# Fitting an antibody Fv to a helical face of a Vibrio protein

This site asks a binder to cover a largely polar, helical surface, where acidic side chains and amides surround a few exposed hydrophobic residues. Burying such groups costs them their water, so packing has to be balanced against hydrogen bonding and charge. The target is a carboxymuconolactone decarboxylase family protein from Vibrio, or possibly one domain of it. All structures and outcomes here are computed, and nothing was measured.

Target: MSWKERELATIAALANMNGVNSQLQAHYLIAMKNGVTPTQLKNFIDVMREECGEHIALNAADVLNTVLN

Starting Fv: VH: QVQLLESGGKLVKPGGSLRLSCAASGFTLSNSVIIWIRQAPGKGLEWISYIDLNIDLTIYADSLMGRFTISRDNAKNSLYLQMNSLRTEDTAVYYCARAELVIFSDNFPYRPIAHWGQGTLVTVSS VL: DIVMTQSPLSLPVTPGEPASISCRSSQSLVFQGGNNRFEWYLQKPGQSPQLLIYLASNRFSGVPDRFSGSGSGTDFTLKISRVEAEDAGVYYCMQLWERPFTFGGGTKVEIK

The two are predicted to dock like this:
Amino acid sequence: MSWKERELATIAALANMNGVNSQLQAHYLIAMKNGVTPTQLKNFIDVMREECGEHIALNAADVLNTVLN
Amino acid sequence: QVQLLESGGKLVKPGGSLRLSCAASGFTLSNSVIIWIRQAPGKGLEWISYIDLNIDLTIYADSLMGRFTISRDNAKNSLYLQMNSLRTEDTAVYYCARAELVIFSDNFPYRPIAHWGQGTLVTVSS
Amino acid sequence: DIVMTQSPLSLPVTPGEPASISCRSSQSLVFQGGNNRFEWYLQKPGQSPQLLIYLASNRFSGVPDRFSGSGSGTDFTLKISRVEAEDAGVYYCMQLWERPFTFGGGTKVEIK
């Protein structure tokens, strides 16, 4: 499993947990440092919507917004 | 101050097309979440789409998918709702609204749908 | 789809009296930290909707403190401690838990 794949897996796990949004923010930043693009993260959020539900995807998107600003 | 102004509503025949505009002032549209909602005359509210412009993410109501699409013009600070294959059931006042990002303690974000435009009336009738 | 059921459908109120509006969702709206993806709106006659309450209990900026929201899970209540003439209109609840995002059918508050 590549470093990028491990970061995306960590992001997915954190997005499904309560109370870990600071960690989720940090791992978005790590993923982008490792060459994951904002578009790739948006596409991954779309996968989370289909697999985990809208409320999970909306939180993941909102946390990503806090990092991109 | 944050303002949204819808325009483009008019009378169209069934099967026709129409593009609505949502013009934003007092904030940058490209960093925002915008929601389209409609209200048939004398009826309640119906959600159409949820658009996160900062990450280019769009969600549509399933019943309207394929007939309505979103586009934007950042230079004009405007969002567009393209409506195709219109039906009499699409007759409504169409609102655009901005969901403001609020951050609570523990980095909990939320998007209340805080600012609504005045609406634009679309009438679909023979 | 999540069905949002409001009661009563119509609520005539004497100015100065309290008012209470119920909204029930067909499934739980709870997510992170016990928060609920649930909002209340007021649509005054001839106007667009305006946000009153978000996350079931948070008053939006500029909303008078006579408005309060409570409830969690599937049962939500909006209370107006002392109704004023300007509070007349239709009140809607909304869930933002799952697509399609859905509204309640509305509660019309009329001043007697």

Numbering is sequential along each chain. Binder residues are labelled heavy or light. Each round mutates the parent sequence, the best design so far.

## Round 1: heavy Phe108→Leu/Pro109→Tyr

This pair of CDR-H3 mutations is predicted to improve binding. Heavy Pro109 rested on target Asp62 and Val63, and the larger tyrosine also reaches Asn21 and Thr66. Heavy 108 gives up its faint contact with target Asn21, and heavy Asp106 replaces Asn107 in hydrogen bonding to that residue. The wider coverage may help, though neither mutation is isolated. Both enter the parent sequence.

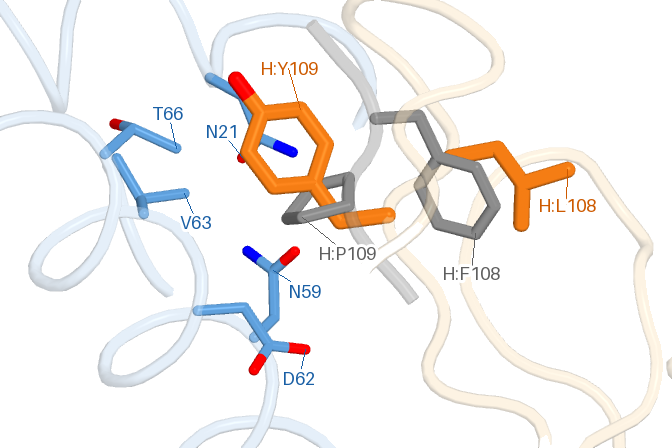
Heavy Phe108→Leu/Pro109→Tyr near target Asn21, Asp62, Val63 and Thr66, with old side chains gray, new ones orange and target residues blue. These views use one predicted model apiece and draw its polar contacts as dashes; some don't hold up in repeat predictions, and the text doesn't count them.

## Round 2: heavy Tyr109→Pro, light Arg99→Tyr

Computed binding goes down sharply with these two mutations. Proline shrinks the heavy 109 footprint back to target Asp62 and Val63. In CDR-L3, light Arg99 lay along target Arg49 and formed a salt bridge with Glu50, whereas tyrosine only packs against Glu54. Either loss could be responsible, and the parent sequence stays.

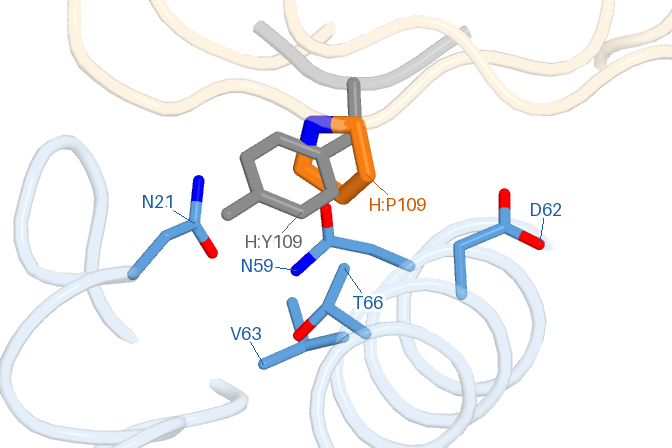
Heavy Tyr109→Pro beside target Asn21, Asp62, Val63 and Thr66.

## Round 3: heavy Tyr109→Val

Valine is predicted to bind better than tyrosine. It packs only against target Asp62, but heavy Ile103 regains target Thr66, and heavy Asn107 recovers hydrogen bonds to target Asn21 and Ser22. A compact side chain may let its loop neighbours settle, which argues against coverage alone as the explanation for round 1. Heavy Val109 is carried forward.

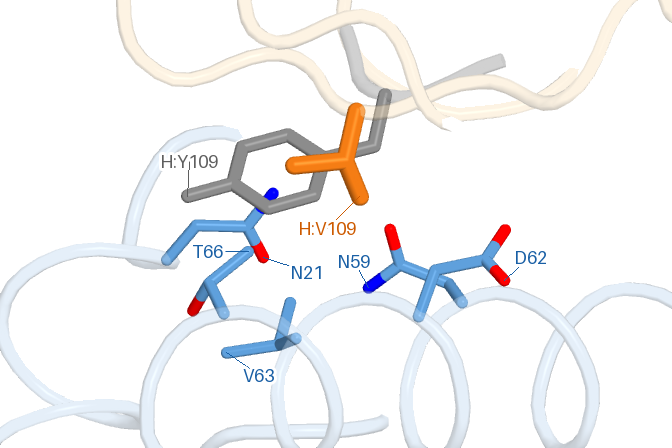
Heavy Tyr109→Val with target Asn21, Asp62, Val63 and Thr66.

## Round 4: heavy Asn54→Gln

Lengthening this CDR-H2 amide is predicted to be tolerated, with little change. A hydrogen bond to target Asn65 gives way to packing against Asn65 and Leu68, apparently an even trade. The parent sequence keeps asparagine.

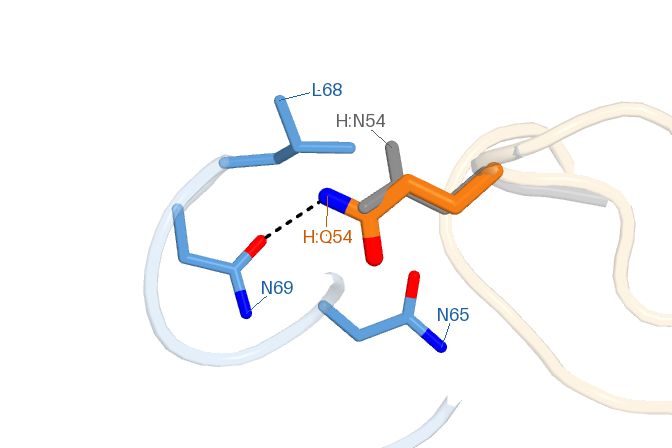
Heavy Asn54→Gln near target Asn65, Leu68 and Asn69.

## Round 5: heavy Leu101→Ser, light Phe101→Val

Shrinking both side chains is predicted to be severely damaging. In the parent sequence, heavy Leu101 sits against target Asp62, and light Phe101 covers target Glu54 and Leu58. The variant has no reliable placement, so its contacts cannot be read. Lost hydrophobic bulk is a plausible cause, and neither mutation is kept.

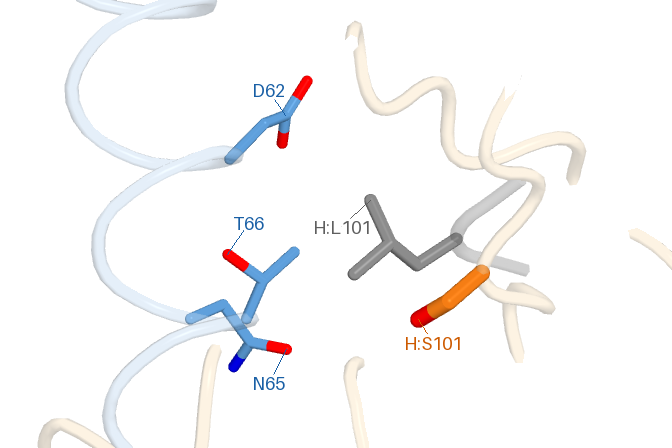
Heavy Leu101→Ser beside target Asp62, Asn65 and Thr66.

## Round 6: light Trp97→Phe

The smaller ring leaves computed binding about level. Phenylalanine preserves both the packing on target His55 and the backbone-to-backbone hydrogen bond with it, so the full indole seems dispensable. Light Glu98 adds contacts with target Gly53 and His55 without evident benefit. Tryptophan stays.

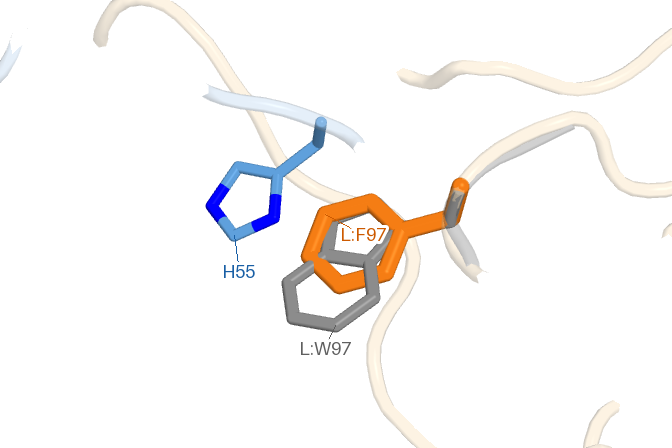
Light Trp97→Phe against target His55.

## Round 7: heavy Ile55→Leu, light Gly33→Asn/Trp97→Phe/Glu98→Ser

Together these mutations are predicted to be neutral. Heavy Leu55 keeps target Ala61 and Leu64 and adds Asn65. Light 33 retains its backbone hydrogen bond to target Asn18, and light 97 still holds target His55. Serine at light 98 loses glutamate's packing and hydrogen bond with target Glu54, but also removes a close pairing of negative charges, perhaps offsetting the loss. The parent sequence is unchanged.

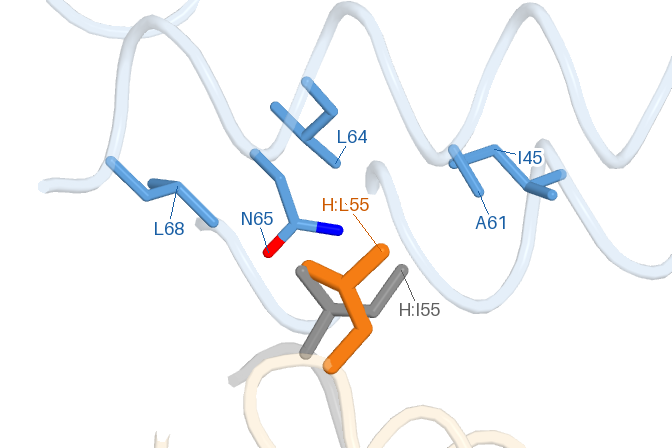
Heavy Ile55→Leu among target Ile45, Ala61, Leu64 and Asn65.

## Round 8: heavy Ile55→Phe/Ile59→Leu/Val109→Asp/Tyr110→Glu

This variant is far inferior by the score and cannot be positioned with confidence. Heavy Val109 packed on target Asp62 and heavy Tyr110 grazed it, so two new carboxylates there could be repelled. Phenylalanine might also crowd target Ala61 and Leu64, while leucine alters the residue that lay against target Arg49. These possibilities cannot be separated, and the set is dropped.

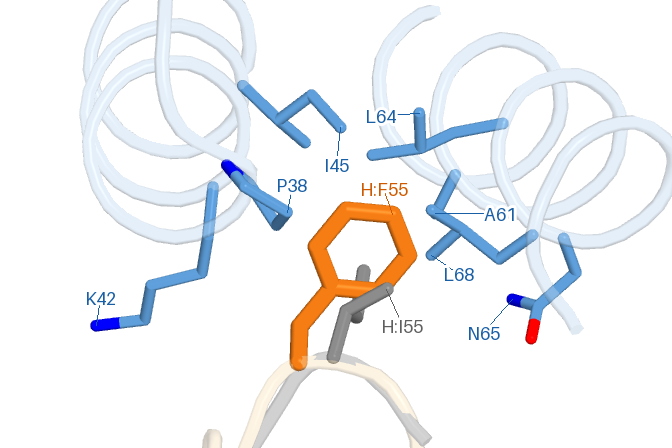
Heavy Ile55→Phe, overlaid on the parent pose, near target Lys42, Ile45, Ala61 and Leu64.

## Round 9: heavy Leu57→Gly, light Phe31→Leu/Arg99→Ile/Phe101→Leu

The combination is predicted to impair binding greatly, leaving no dependable pose. Isoleucine cannot make the salt bridges from light Arg99 to target Glu50 and Glu54. Glycine removes the heavy side chain that met target Lys42 and Arg49. Light 101 loses its ring over target Glu54 and Leu58, and light 31 a ring that only brushed target His55. Several losses may add up, and none of these mutations is adopted.

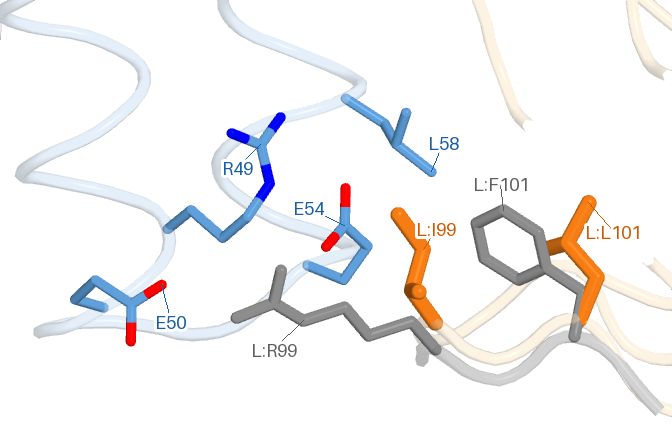
Light Arg99→Ile/Phe101→Leu, overlaid on the parent pose, by target Arg49, Glu50, Glu54 and Leu58.

## Round 10: heavy Ile103→Thr

With threonine here, computed binding goes down. Isoleucine packed against target Thr66, which the shorter, more polar side chain hardly reaches. This single mutation suggests that nonpolar reach matters even opposite a polar residue. Isoleucine remains.

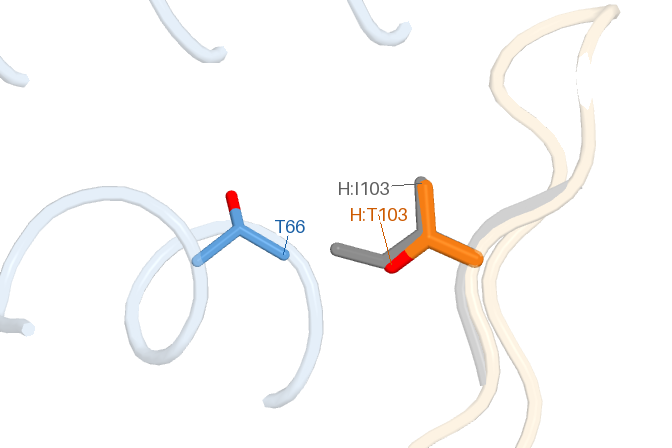
Heavy Ile103→Thr opposite target Thr66.

## Round 11: heavy Asn54→Asp, light Gln32→Arg/Arg37→Asn/Leu96→Ile

This set is predicted to bind much worse, and its pose is unresolved. In the parent sequence, light Gln32 of CDR-L1 hydrogen bonds to the target backbone at Met17 and Gly19 and packs on Asn59, a niche arginine may not fit. Light Arg37 covers target His55 and Leu58, and light Leu96 skims Leu58. Heavy Asn54 bonds to target Asn65, where aspartate would bring a charge. No single cause stands out, and the parent sequence stays.

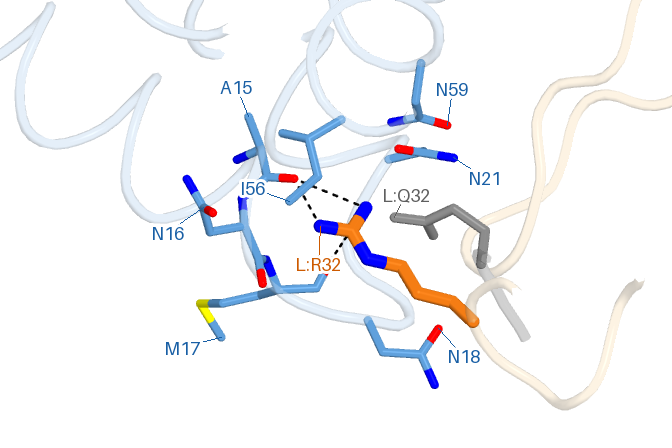
Light Gln32→Arg near target Met17, Asn18, Asn21 and Asn59.

## Round 12: heavy Leu108→Met, light Trp97→Tyr

The pair is predicted to impair binding. Methionine, like leucine, only grazes target Asn21. Tyrosine keeps the contacts with target His55 and adds a hydrogen bond, but light Gln32 loses target Met17, Gly19 and Asn59. That loss may outweigh the new bond, although which mutation causes it is unclear. Both are discarded.

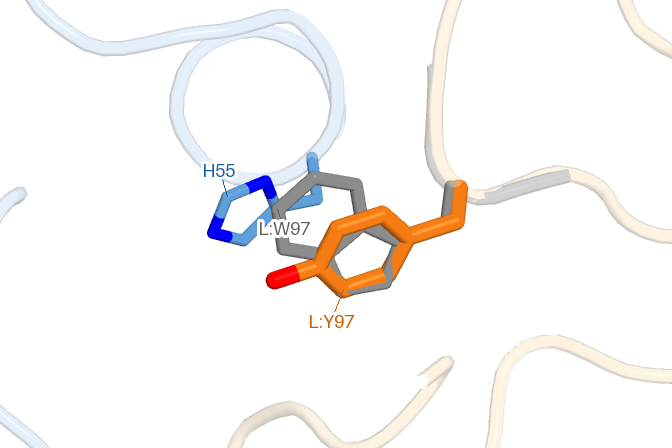
Light Trp97→Tyr beside target His55.

## Round 13: heavy Asn54→Gln/Leu57→Thr, light Gly33→Gln/Trp97→Phe

These mutations are predicted to be advantageous together. Heavy Gln54 packs on target Asn65 and Leu68 and now bonds to the Asn65 backbone. Heavy Thr57 largely withdraws from target Lys42 and Arg49, while heavy Ile55 picks up Lys42. Light Gln33 keeps the backbone bond to target Asn18 and adds packing on Gly19, and light Phe97 holds target His55 as before.

Heavy Gln54 and light Phe97 were each neutral alone, so the gain may come from the other two or from the combination. All four join the parent sequence.

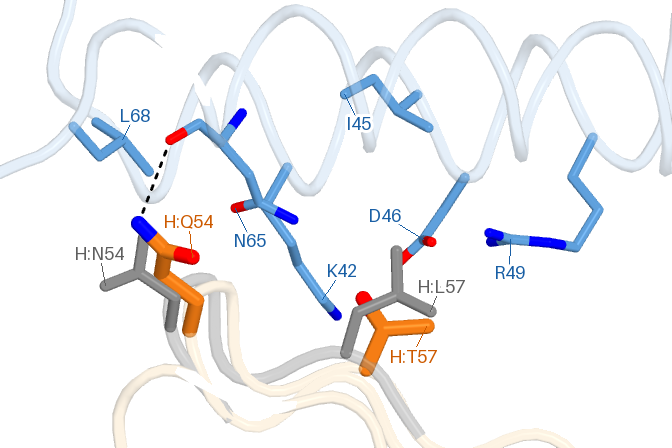
Heavy Asn54→Gln/Leu57→Thr near target Lys42, Arg49, Asn65 and Leu68.

## Round 14: heavy Val109→Pro, light Gln33→Gly

Restoring these two starting residues makes computed binding fall steeply. Proline adds target Val63 to the Asp62 contact, but heavy Ile103 leaves target Thr66. Light Gly33 has no stable contact, and light Gln32 shifts from the target Met17 and Gly19 backbone to Asn18 and Asn21. Both loops appear disturbed, so neither mutation can be blamed alone. The parent sequence is retained.

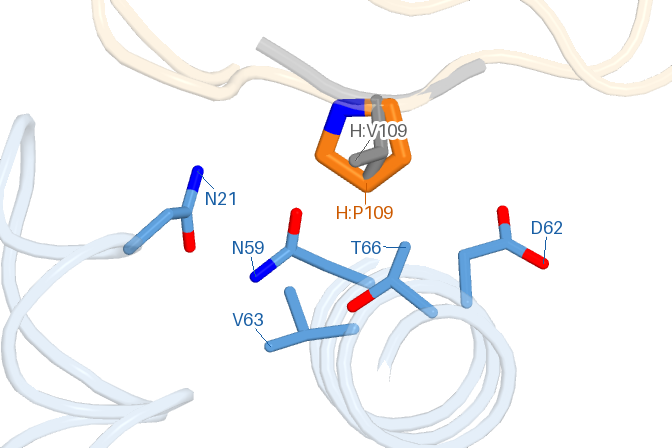
Heavy Val109→Pro with target Asn21, Asp62, Val63 and Thr66.

## Round 15: heavy Tyr50→Ser, light Phe31→Pro/Gln33→Glu/Glu98→Phe

This group is predicted to be highly damaging and yields no trustworthy pose. Serine removes the heavy ring that rested on target Leu58. Phenylalanine cannot reproduce the side-chain hydrogen bonding of light Glu98, which engaged target Glu54 and His55. Proline at the lightly contacting light 31 could distort CDR-L1, and glutamate at light 33 puts a charge by target Asn18 and Gly19. The causes remain entangled, and nothing is kept.

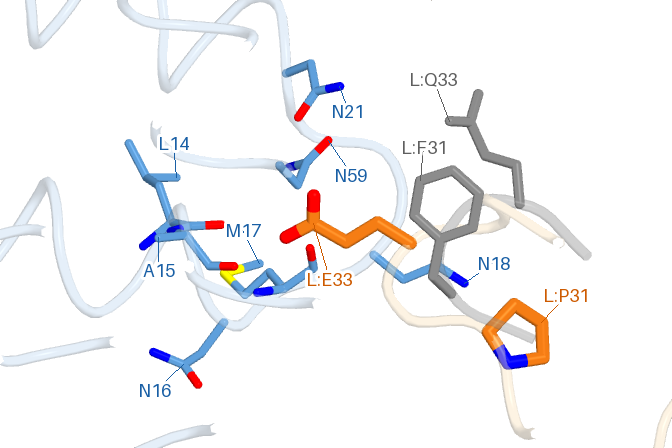
Light Phe31→Pro/Gln33→Glu, overlaid on the parent pose, near target Met17, Asn18, Asn21 and Asn59.

## The resulting design

The best design comes from round 13 and carries heavy Asn54→Gln/Leu57→Thr/Phe108→Leu/Pro109→Val and light Gly33→Gln/Trp97→Phe. It is predicted to bind far better than the start, with a confidently modelled interface.

Final Fv: VH: QVQLLESGGKLVKPGGSLRLSCAASGFTLSNSVIIWIRQAPGKGLEWISYIDLQIDTTIYADSLMGRFTISRDNAKNSLYLQMNSLRTEDTAVYYCARAELVIFSDNLVYRPIAHWGQGTLVTVSS VL: DIVMTQSPLSLPVTPGEPASISCRSSQSLVFQQGNNRFEWYLQKPGQSPQLLIYLASNRFSGVPDRFSGSGSGTDFTLKISRVEAEDAGVYYCMQLFERPFTFGGGTKVEIK

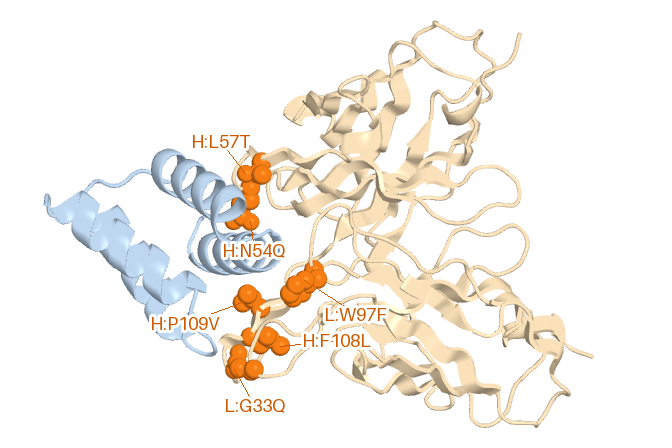
The final complex, with the target pale blue, the binder pale orange and side chains that differ from the start as orange spheres.

## What the target wants from a binder

Around target Asp62 and Thr66, the predictions favor aliphatic packing: valine over tyrosine at heavy 109, and isoleucine over threonine at heavy 103. These preferences rest on single mutations. Heavy Leu101 and the salt-bridging heavy Arg111 complete this patch.

Elsewhere the evidence comes mostly from modelled contacts and combined mutations. It favors rings at heavy 50 and light 101 over target Leu58, an aliphatic heavy 55 against target Ala61 and Leu64, and arginine at light 99 for target Glu50 and Glu54. Glutamines at light 32 and 33 suit the target loop from Met17 to Gly19. Asparagine or glutamine serves at heavy 54 beside target Asn65, as does tryptophan or phenylalanine at light 97 against target His55.

The predictions argue against returning proline to heavy 109, placing acids near target Asp62, removing light Arg99 or shrinking the residues over target Leu58, though each was tried only alongside other mutations. They also caution against an added contact that displaces its neighbours.